# A minibinder on the strand and helix surface of a NADAR family protein

The binder covered a patch of a NADAR family protein where a short stretch of strand and loop lay beside a helix, mixing nonpolar side chains with charged ones. Structures and outcomes alike were computed, so every change in binding described here is a prediction rather than a measurement.

Target sequence: MQNAKVIDFFDGEWKYLSNFYGGPIIYNCLKYGTVEAAFQAQKTLLKNVQFEFTLMTAPQAKRAGRKVLLRRDWNEVKDKIMEDLVRLKFQIPKYREVLLSTGDAELVEGNWWKDTYWGVCAGIGHNKLGKILMKIRSELRRS

Starting binder, 69 residues: DDDDDDDDEDEEALQRLADNFKMFLNLLKSGSGSSSKDVIDLLIAMYKRSEGNPRFDAARREFRDLIRQ

The predicted pose of the binder on its target:
């Protein structure tokens, strides 16, 4: 059934693996449209700024997130926050089914915008989002 | 990256505003958990963002009634 398959771009039938698609996400009492919007909002602890992200699409949130004055502990918490948000998304049955349908395939967030922390660009990157997705896929199988 | 000018996405944002407004009005009524200052500050932000939109007339009235008490 499964061979050593790789899903290396989250588009087409796999677009719901991308943080830009799927939602809504309720996190700390605010409803966001996507994981991307929720994630960018967490760069600050200011509730009024977080609220602005609830009104944004994922592209808008990515752009706005570049301008956010980062909380002092951002580098210490960002991975856990991403994992928590992605876990919330994939508890939704529609998205859970997509993630489980990837079988044992390696999941790689391929991109051309040079994100080598969360994904892979031109064969280079830590692929932290792909690793989070594979971790959650394993968790969902056990539940 | 700002290429989404779809009116359906604007409607989704307004629906999220309505959902957040309703959730925070319920938090204010219940007095639960958190400091009411944060809840009231966010309700003021939602009130301001909804101004001029009749869709939110009932929510804005409910907020005014709650803070008057």
């Amino acid at each position: 059934m499964q061979n050593a398959k790789v899903i290396d771009f989250f588009d087409g039938e796999w677009k719901y693996l991308s943080n830009f698609y799927g939602g809504p996400i309720i996190y700390n009492c605010l409803k966001y449209g996507t994981v991307e919007a929720a994630f960018q909002a967490q760069k600050t602890l200011l509730k009024n700024v977080q609220f602005e992200f609830t009104l944004m699409t994922a592209p808008q949130a990515k752009r706005a997130g570049r301008k956010v004055l980062l909380r002092r502990d951002w580098n210490e918490v960002k991975d856990k926050i991403m994992e928590d948000l992605v876990r919330l998304k994939f508890q939704i049955p529609k998205y859970r089914e997509v993630l489980l349908s990837t079988g044992d395939a390696e999941l790689v967030e391929g991109n051309w915008w040079k994100d080598t922390y969360w994904g892979v660009c031109a064969g280079i990157g830590h692929n932290k989002l792909g690793k989070i997705l594979m971790k959650i896929r394993s968790e969902l199988r056990r539940s | 990256d700002d290429d989404d000018d779809d009116d359906d996405e604007d409607e989704e944002a307004l629906q999220r505003l309505a959902d957040n407004f309703k959730m925070f009005l319920n938090l204010l009524k219940s007095g639960s958990g958190s400091s009411s200052k944060d809840v009231i500050d966010l309700l003021i932000a939602m009130y301001k963002r909804s101004e001029g939109n009749p869709r939110f007339d009932a929510a804005r009235r409910e907020f005014r009634d709650l803070i008057r008490q």

The binder's first helix ran past the target's C29, L30 and K31 and reached F51, T54 and L55. Its second helix lay against the target's helix from K47 to L55. Each mutant was built on the best design so far and compared with it.

## Around the target's F51 and K31

The first swap, L17D, replaced a leucine in the binder's first helix that rested on the target's F51. It was predicted to be severely damaging, and no reliable complex emerged. A carboxylate beside an aromatic ring would probably give up water without finding a polar partner.

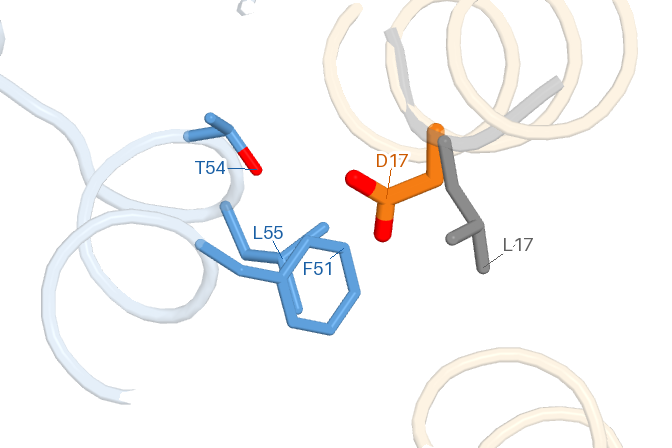
L17D near the target's F51, T54 and L55, with the old side chain gray, the new one orange and target residues blue. Throughout, dashed lines are the polar contacts of just the one model drawn; only those that persist from model to model count as bonds in the text.

D19N removed the charge from a first-helix aspartate that lay against the target's K31 and formed a salt bridge with it. The result was computed to be strongly unfavorable, with the binder's placement uncertain. Asparagine is nearly the same size, so the lost charge pairing was the likely cause.

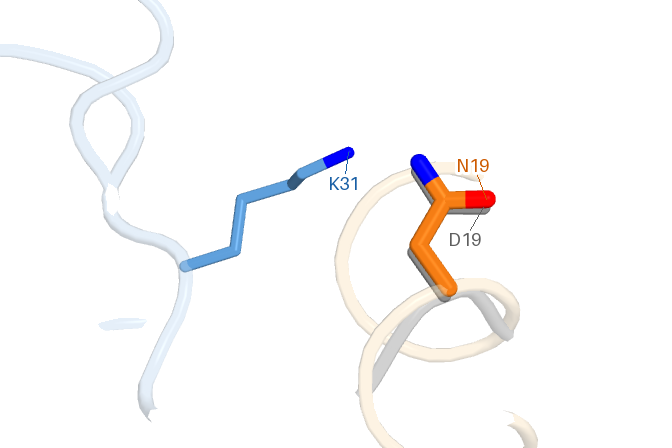
D19N beside the target's K31.

In the second helix, A45G took away a methyl group that touched the target's F51. This was predicted to be very damaging and left no trustworthy binding mode. Glycine may have both opened a gap and loosened the helix.

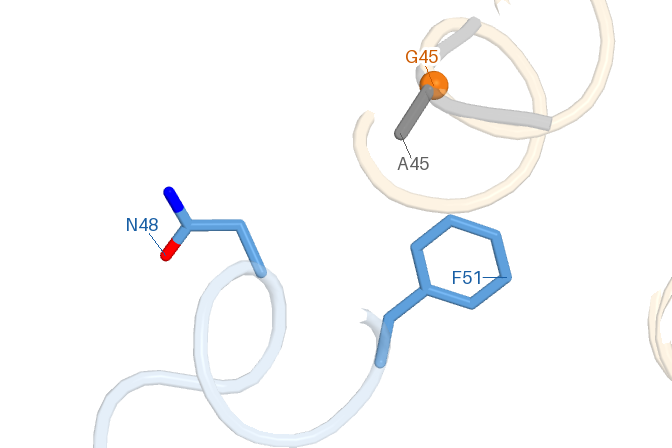
A45G with the target's N48 and F51.

D4P/R16Y changed a binder loop residue with no lasting target contact and a first-helix arginine. That arginine lay along the target's K31, Y32 and G33 and hydrogen-bonded to the T54 backbone. The pair was computed to be highly unfavorable, without a dependable complex. Tyrosine may have been unable to reproduce the backbone bond, though the proline's effect was not separated.

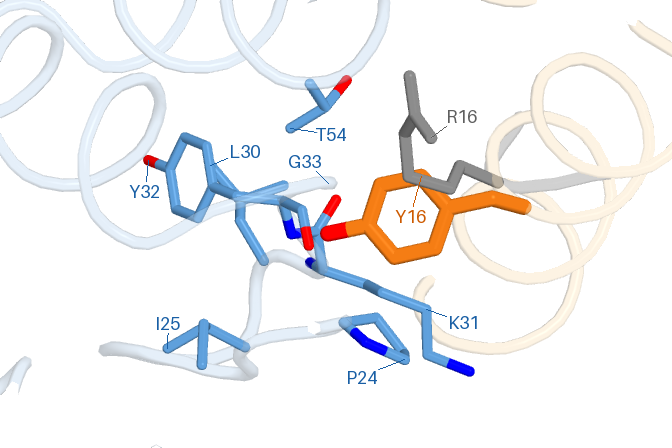
R16Y near the target's K31, Y32, G33 and T54.

D2E/N20G combined another loop position lacking steady contacts with a first-helix asparagine that touched the target's K31 and hydrogen-bonded to its backbone. Heavy damage was predicted, and the binder could not be placed with confidence. Glycine has no side chain to make that bond, a plausible explanation that neither swap tested alone.

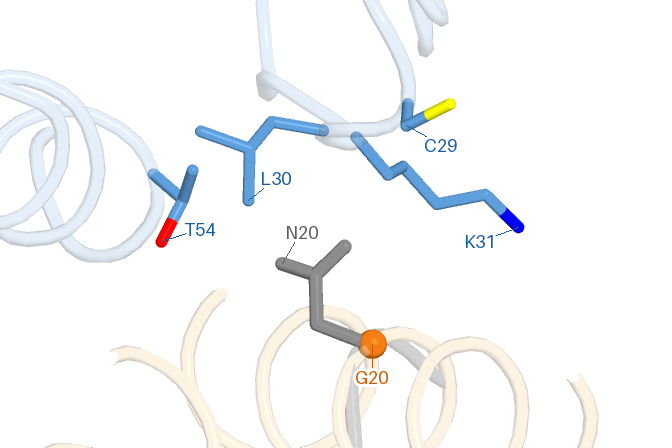
N20G with the target's C29, L30, K31 and T54.

## Between the target's strand and helix

F24L/L42F exchanged residue types between the binder's first two helices. F24 had rested on the target's C29 and L30, and L42 on K47 and N48. The exchange was predicted to be advantageous, and both swaps were carried forward.

L24 kept C29, while F42 spanned L30 and K47. The binder's M23 also gained contact with the target's L30, and its D38 and D41 with K47. The relocated ring may have let the helices settle more closely, although the gain belonged to the pair.

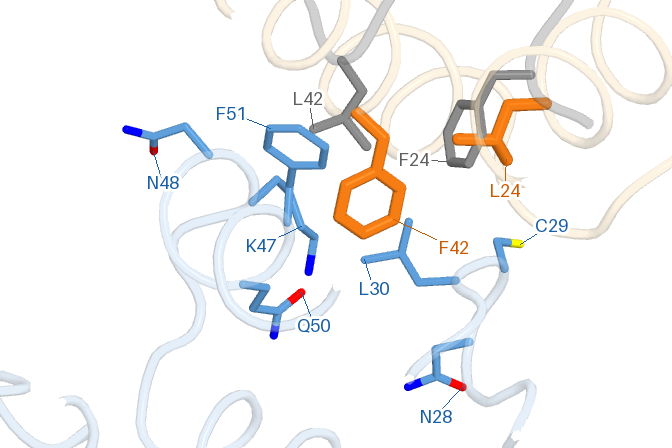
F24L and L42F among the target's C29, L30, K47, N48 and F51.

N20M/M46F replaced the asparagine bonded to the target's K31 backbone and a second-helix methionine touching F51. This mutant was computed to be very unfavorable and yielded no credible complex. The missing hydrogen bond, crowding by the added ring, or both could have been responsible.

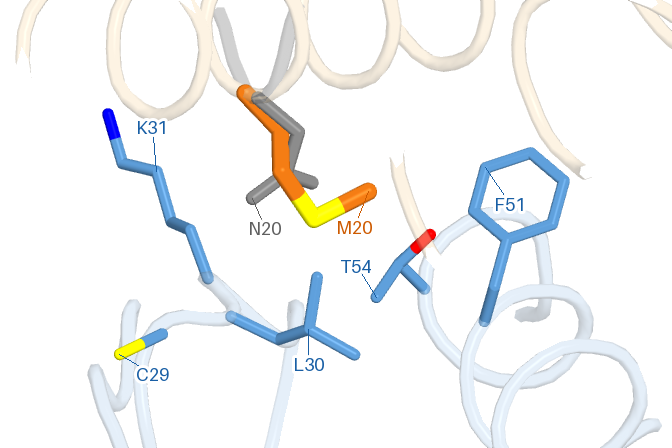
N20M near the target's L30, K31, F51 and T54.

L24I/A45R altered the binder's leucine on the target's C29 and its alanine, which now touched N48 and F51. The prediction was again one of severe damage, with no convincing arrangement of the chains. Arginine may have been too large for an alanine's space, but isoleucine's branching could also have disturbed the helix.

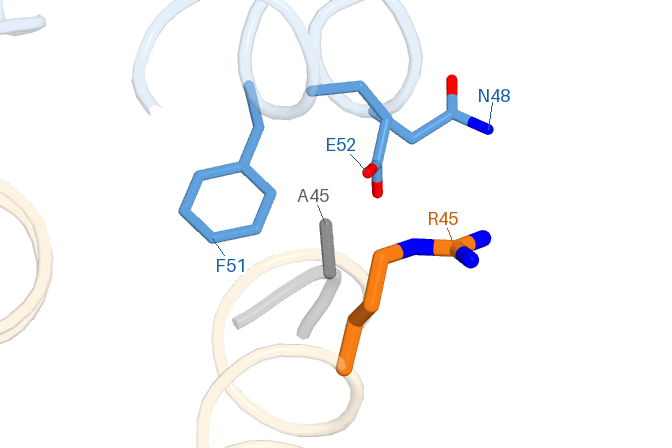
A45R beside the target's N48, F51 and E52.

## The ends of the patch, at the target's L55 and K47

A13Y/R16A enlarged a first-helix alanine on the target's L55 and shortened the arginine that touched G33 and bonded to the T54 backbone. Together they were computed to be strongly unfavorable, leaving the binding mode unresolved. Alanine could not supply the bond, and tyrosine may have crowded L55.

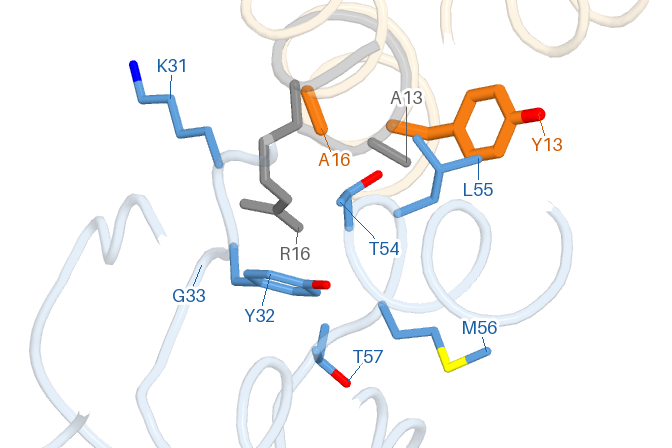
A13Y and R16A near the target's G33, T54 and L55.

D41A/R68A trimmed a second-helix aspartate touching the target's K47 and a third-helix arginine with no steady target contact. These swaps were predicted to be advantageous and were both kept. A41 still touched K47, A68 made no lasting contact, and the binder's M23 gained the target's I26. Alanine's preference for helices may have helped, but the contacts did not clearly explain the gain.

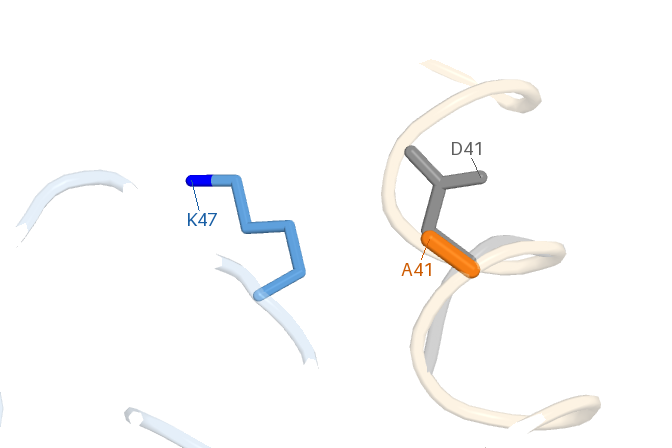
D41A beside the target's K47.

R16S/D38H replaced the arginine at the target's G33 and T54, along with a second-helix aspartate that now formed a salt bridge with K47. The computed effect was highly unfavorable, and no reliable complex was found. Serine probably lacked the reach for the backbone bond, while histidine offered no negative charge, so either loss might have mattered.

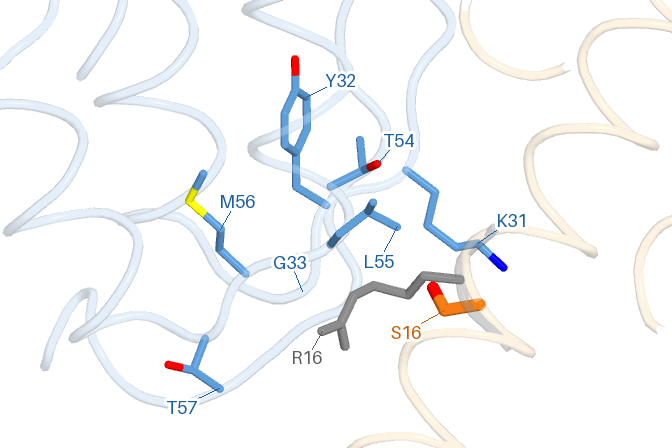
R16S near the target's G33, T54 and L55.

E9L changed a glutamate in the binder's opening loop that touched the target's T57. It was computed to be favorable and joined the best design so far. L9 lay against the target's L55 instead, probably covering more of that nonpolar side chain. The gain came despite the binder's D19 losing its packing against K31.

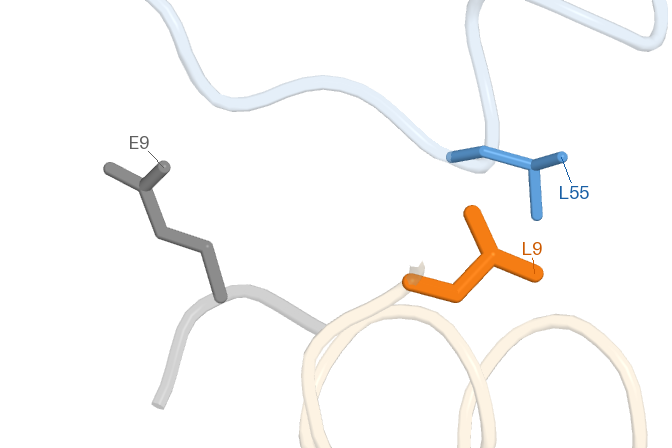
E9L beside the target's L55.

## The target's C29 and F51

L27M altered a first-helix leucine resting on the target's C29. The swap was predicted to be tolerated, with little change, and was not kept. M27 still touched C29, although the binder's L24 no longer did. Either nonpolar side chain appeared adequate at position 27.

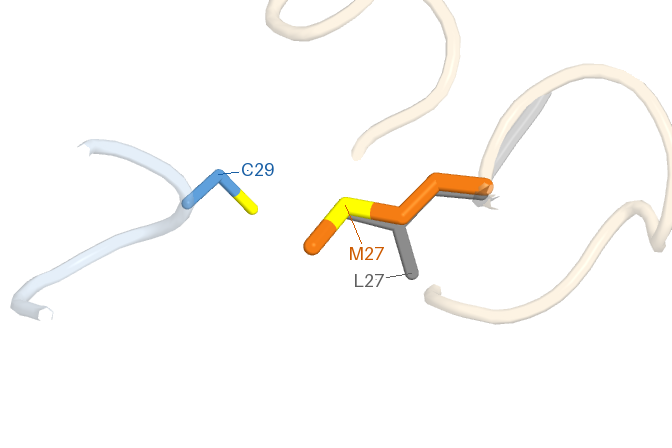
L27M beside the target's C29.

M46A shortened the second-helix methionine lying on the target's F51. This was predicted to be advantageous and was carried forward. A46 still touched F51, while the binder's R49 lost that contact. The binder's N20 gained F51 and T54, and its F42 gained C29, suggesting that the smaller side chain allowed a closer fit.

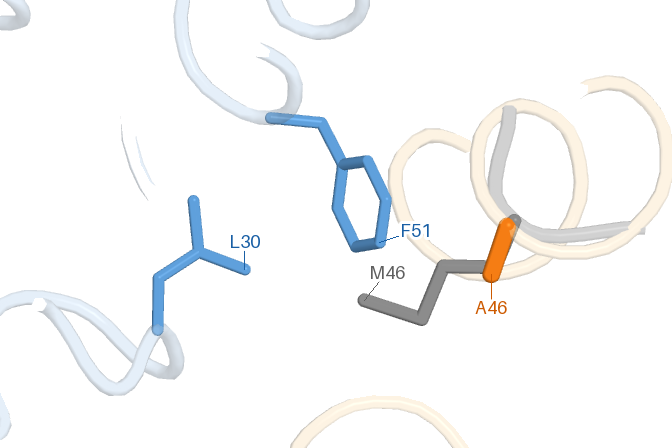
M46A with the target's L30 and F51.

A46D then put a carboxylate in place of that methyl group against the target's F51. It was computed to be strongly unfavorable. The binder shifted, D46 held no steady contact, and the binder's R16 lost its hydrogen bond, which by then went to the target's L55 backbone. As at position 17, a charge seemed poorly suited to the ring's surroundings.

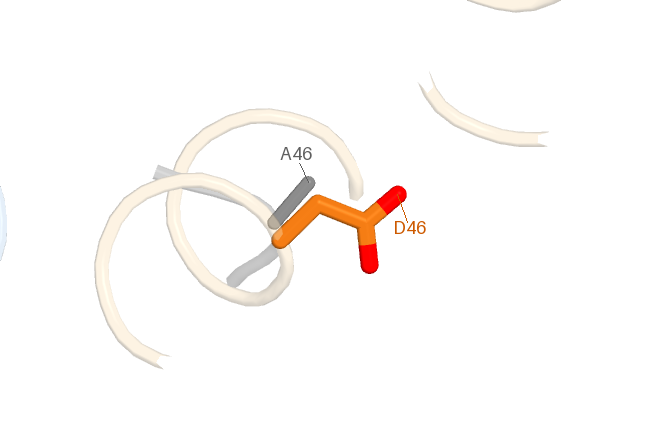
A46D, with no target residue close enough to be drawn.

## The periphery and the rim of the interface

S32E changed a binder loop serine that had no lasting contact with the target. Its computed effect was essentially neutral, and it was not retained. The glutamate found no partner either, probably remaining in solvent.

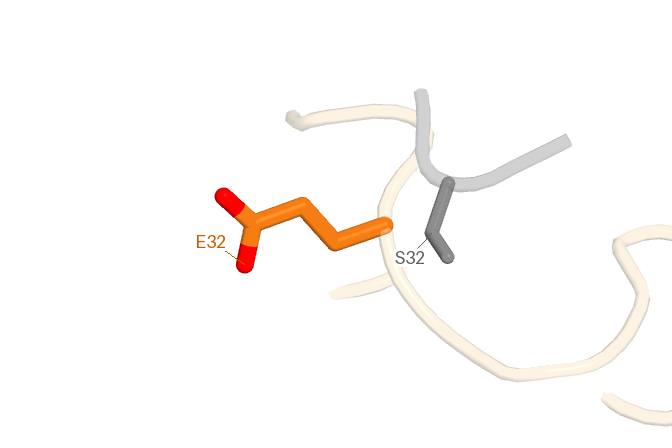
S32E, with no target residue within drawing range.

R16E/A46M reversed the charge of the arginine bonded to the target's L55 backbone and restored methionine in place of the alanine on F51. The mutant was predicted to be severely damaging, with no dependable binding mode. Because it differed only by R16E from the best design before M46A, the collapse pointed to the glutamate. A carboxylate cannot donate the hydrogen bond that arginine presumably gave to a backbone carbonyl.

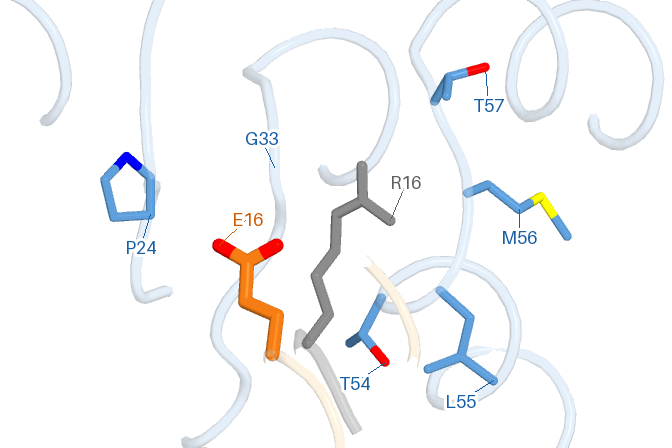
R16E near the target's G33, T54, L55 and M56.

K48R exchanged a second-helix lysine, without steady target contacts, for another positive residue. It was predicted to be tolerated but brought no clear benefit, so lysine stayed. The arginine likewise did not engage the target.

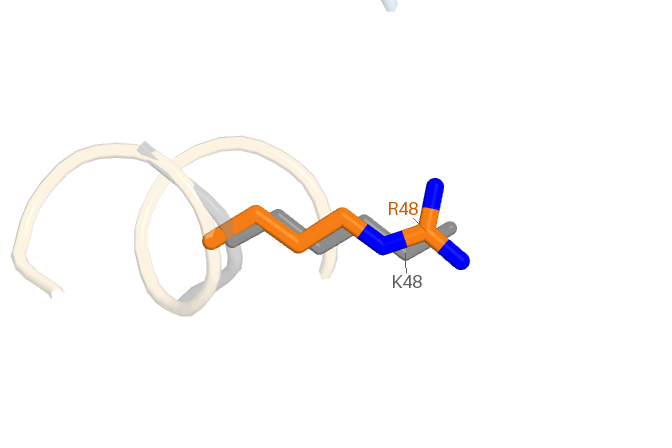
K48R, with no target residue near enough to be drawn.

L24M replaced the first-helix leucine on the target's C29. This was computed to be unfavorable and was not kept. M24 only grazed C29 and L30. The binder's R16 lost its bond to the L55 backbone, and its N20 lost F51 and T54, while R16 regained G33 and D19 packed against K31 again. The more flexible side chain may have seated the helix differently.

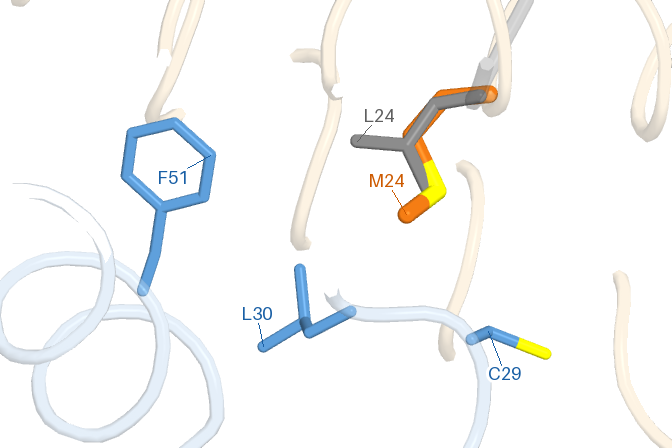
L24M with the target's C29, L30 and F51.

## The whole interface

The best design overall carried E9L/F24L/D41A/L42F/M46A/R68A. It was predicted to be far more favorable than the start, with a confidently modelled interface.

Final sequence: DDDDDDDDLDEEALQRLADNFKMLLNLLKSGSGSSSKDVIAFLIAAYKRSEGNPRFDAARREFRDLIAQ

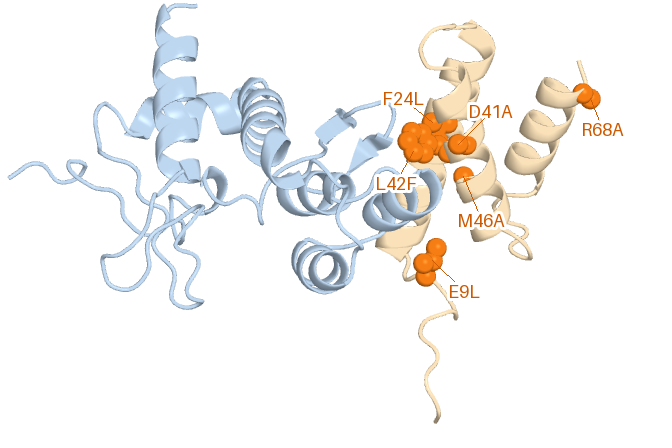
The final complex, with the target pale blue, the binder pale orange and side chains that differ from the start as orange spheres.

The predictions favored a close, nonpolar fit around the target's F51, supplied by the binder's L17, A45 and A46. They favored covering the target's L55 with L9 and A13, and the I26, C29 and L30 surface with M23, L24, L27, V39 and F42. The evidence for F42 and A41 came only from paired swaps.

Around that core, the predictions favored the binder's D19 as an acidic partner for the target's K31, and R16 as a long donor to the backbone at T54 or L55. The final model also held the binder's N20 bonded to the K31 backbone, D38 paired with K47 and R49 paired with E52. None of those last three was changed alone.

The predictions argued against acids at binder positions 16, 17 and 46, neutralizing position 19, glycine at 45, and methionine at 24 or 46. Methionine at 27 and the swaps at 32 and 48 made little predicted difference.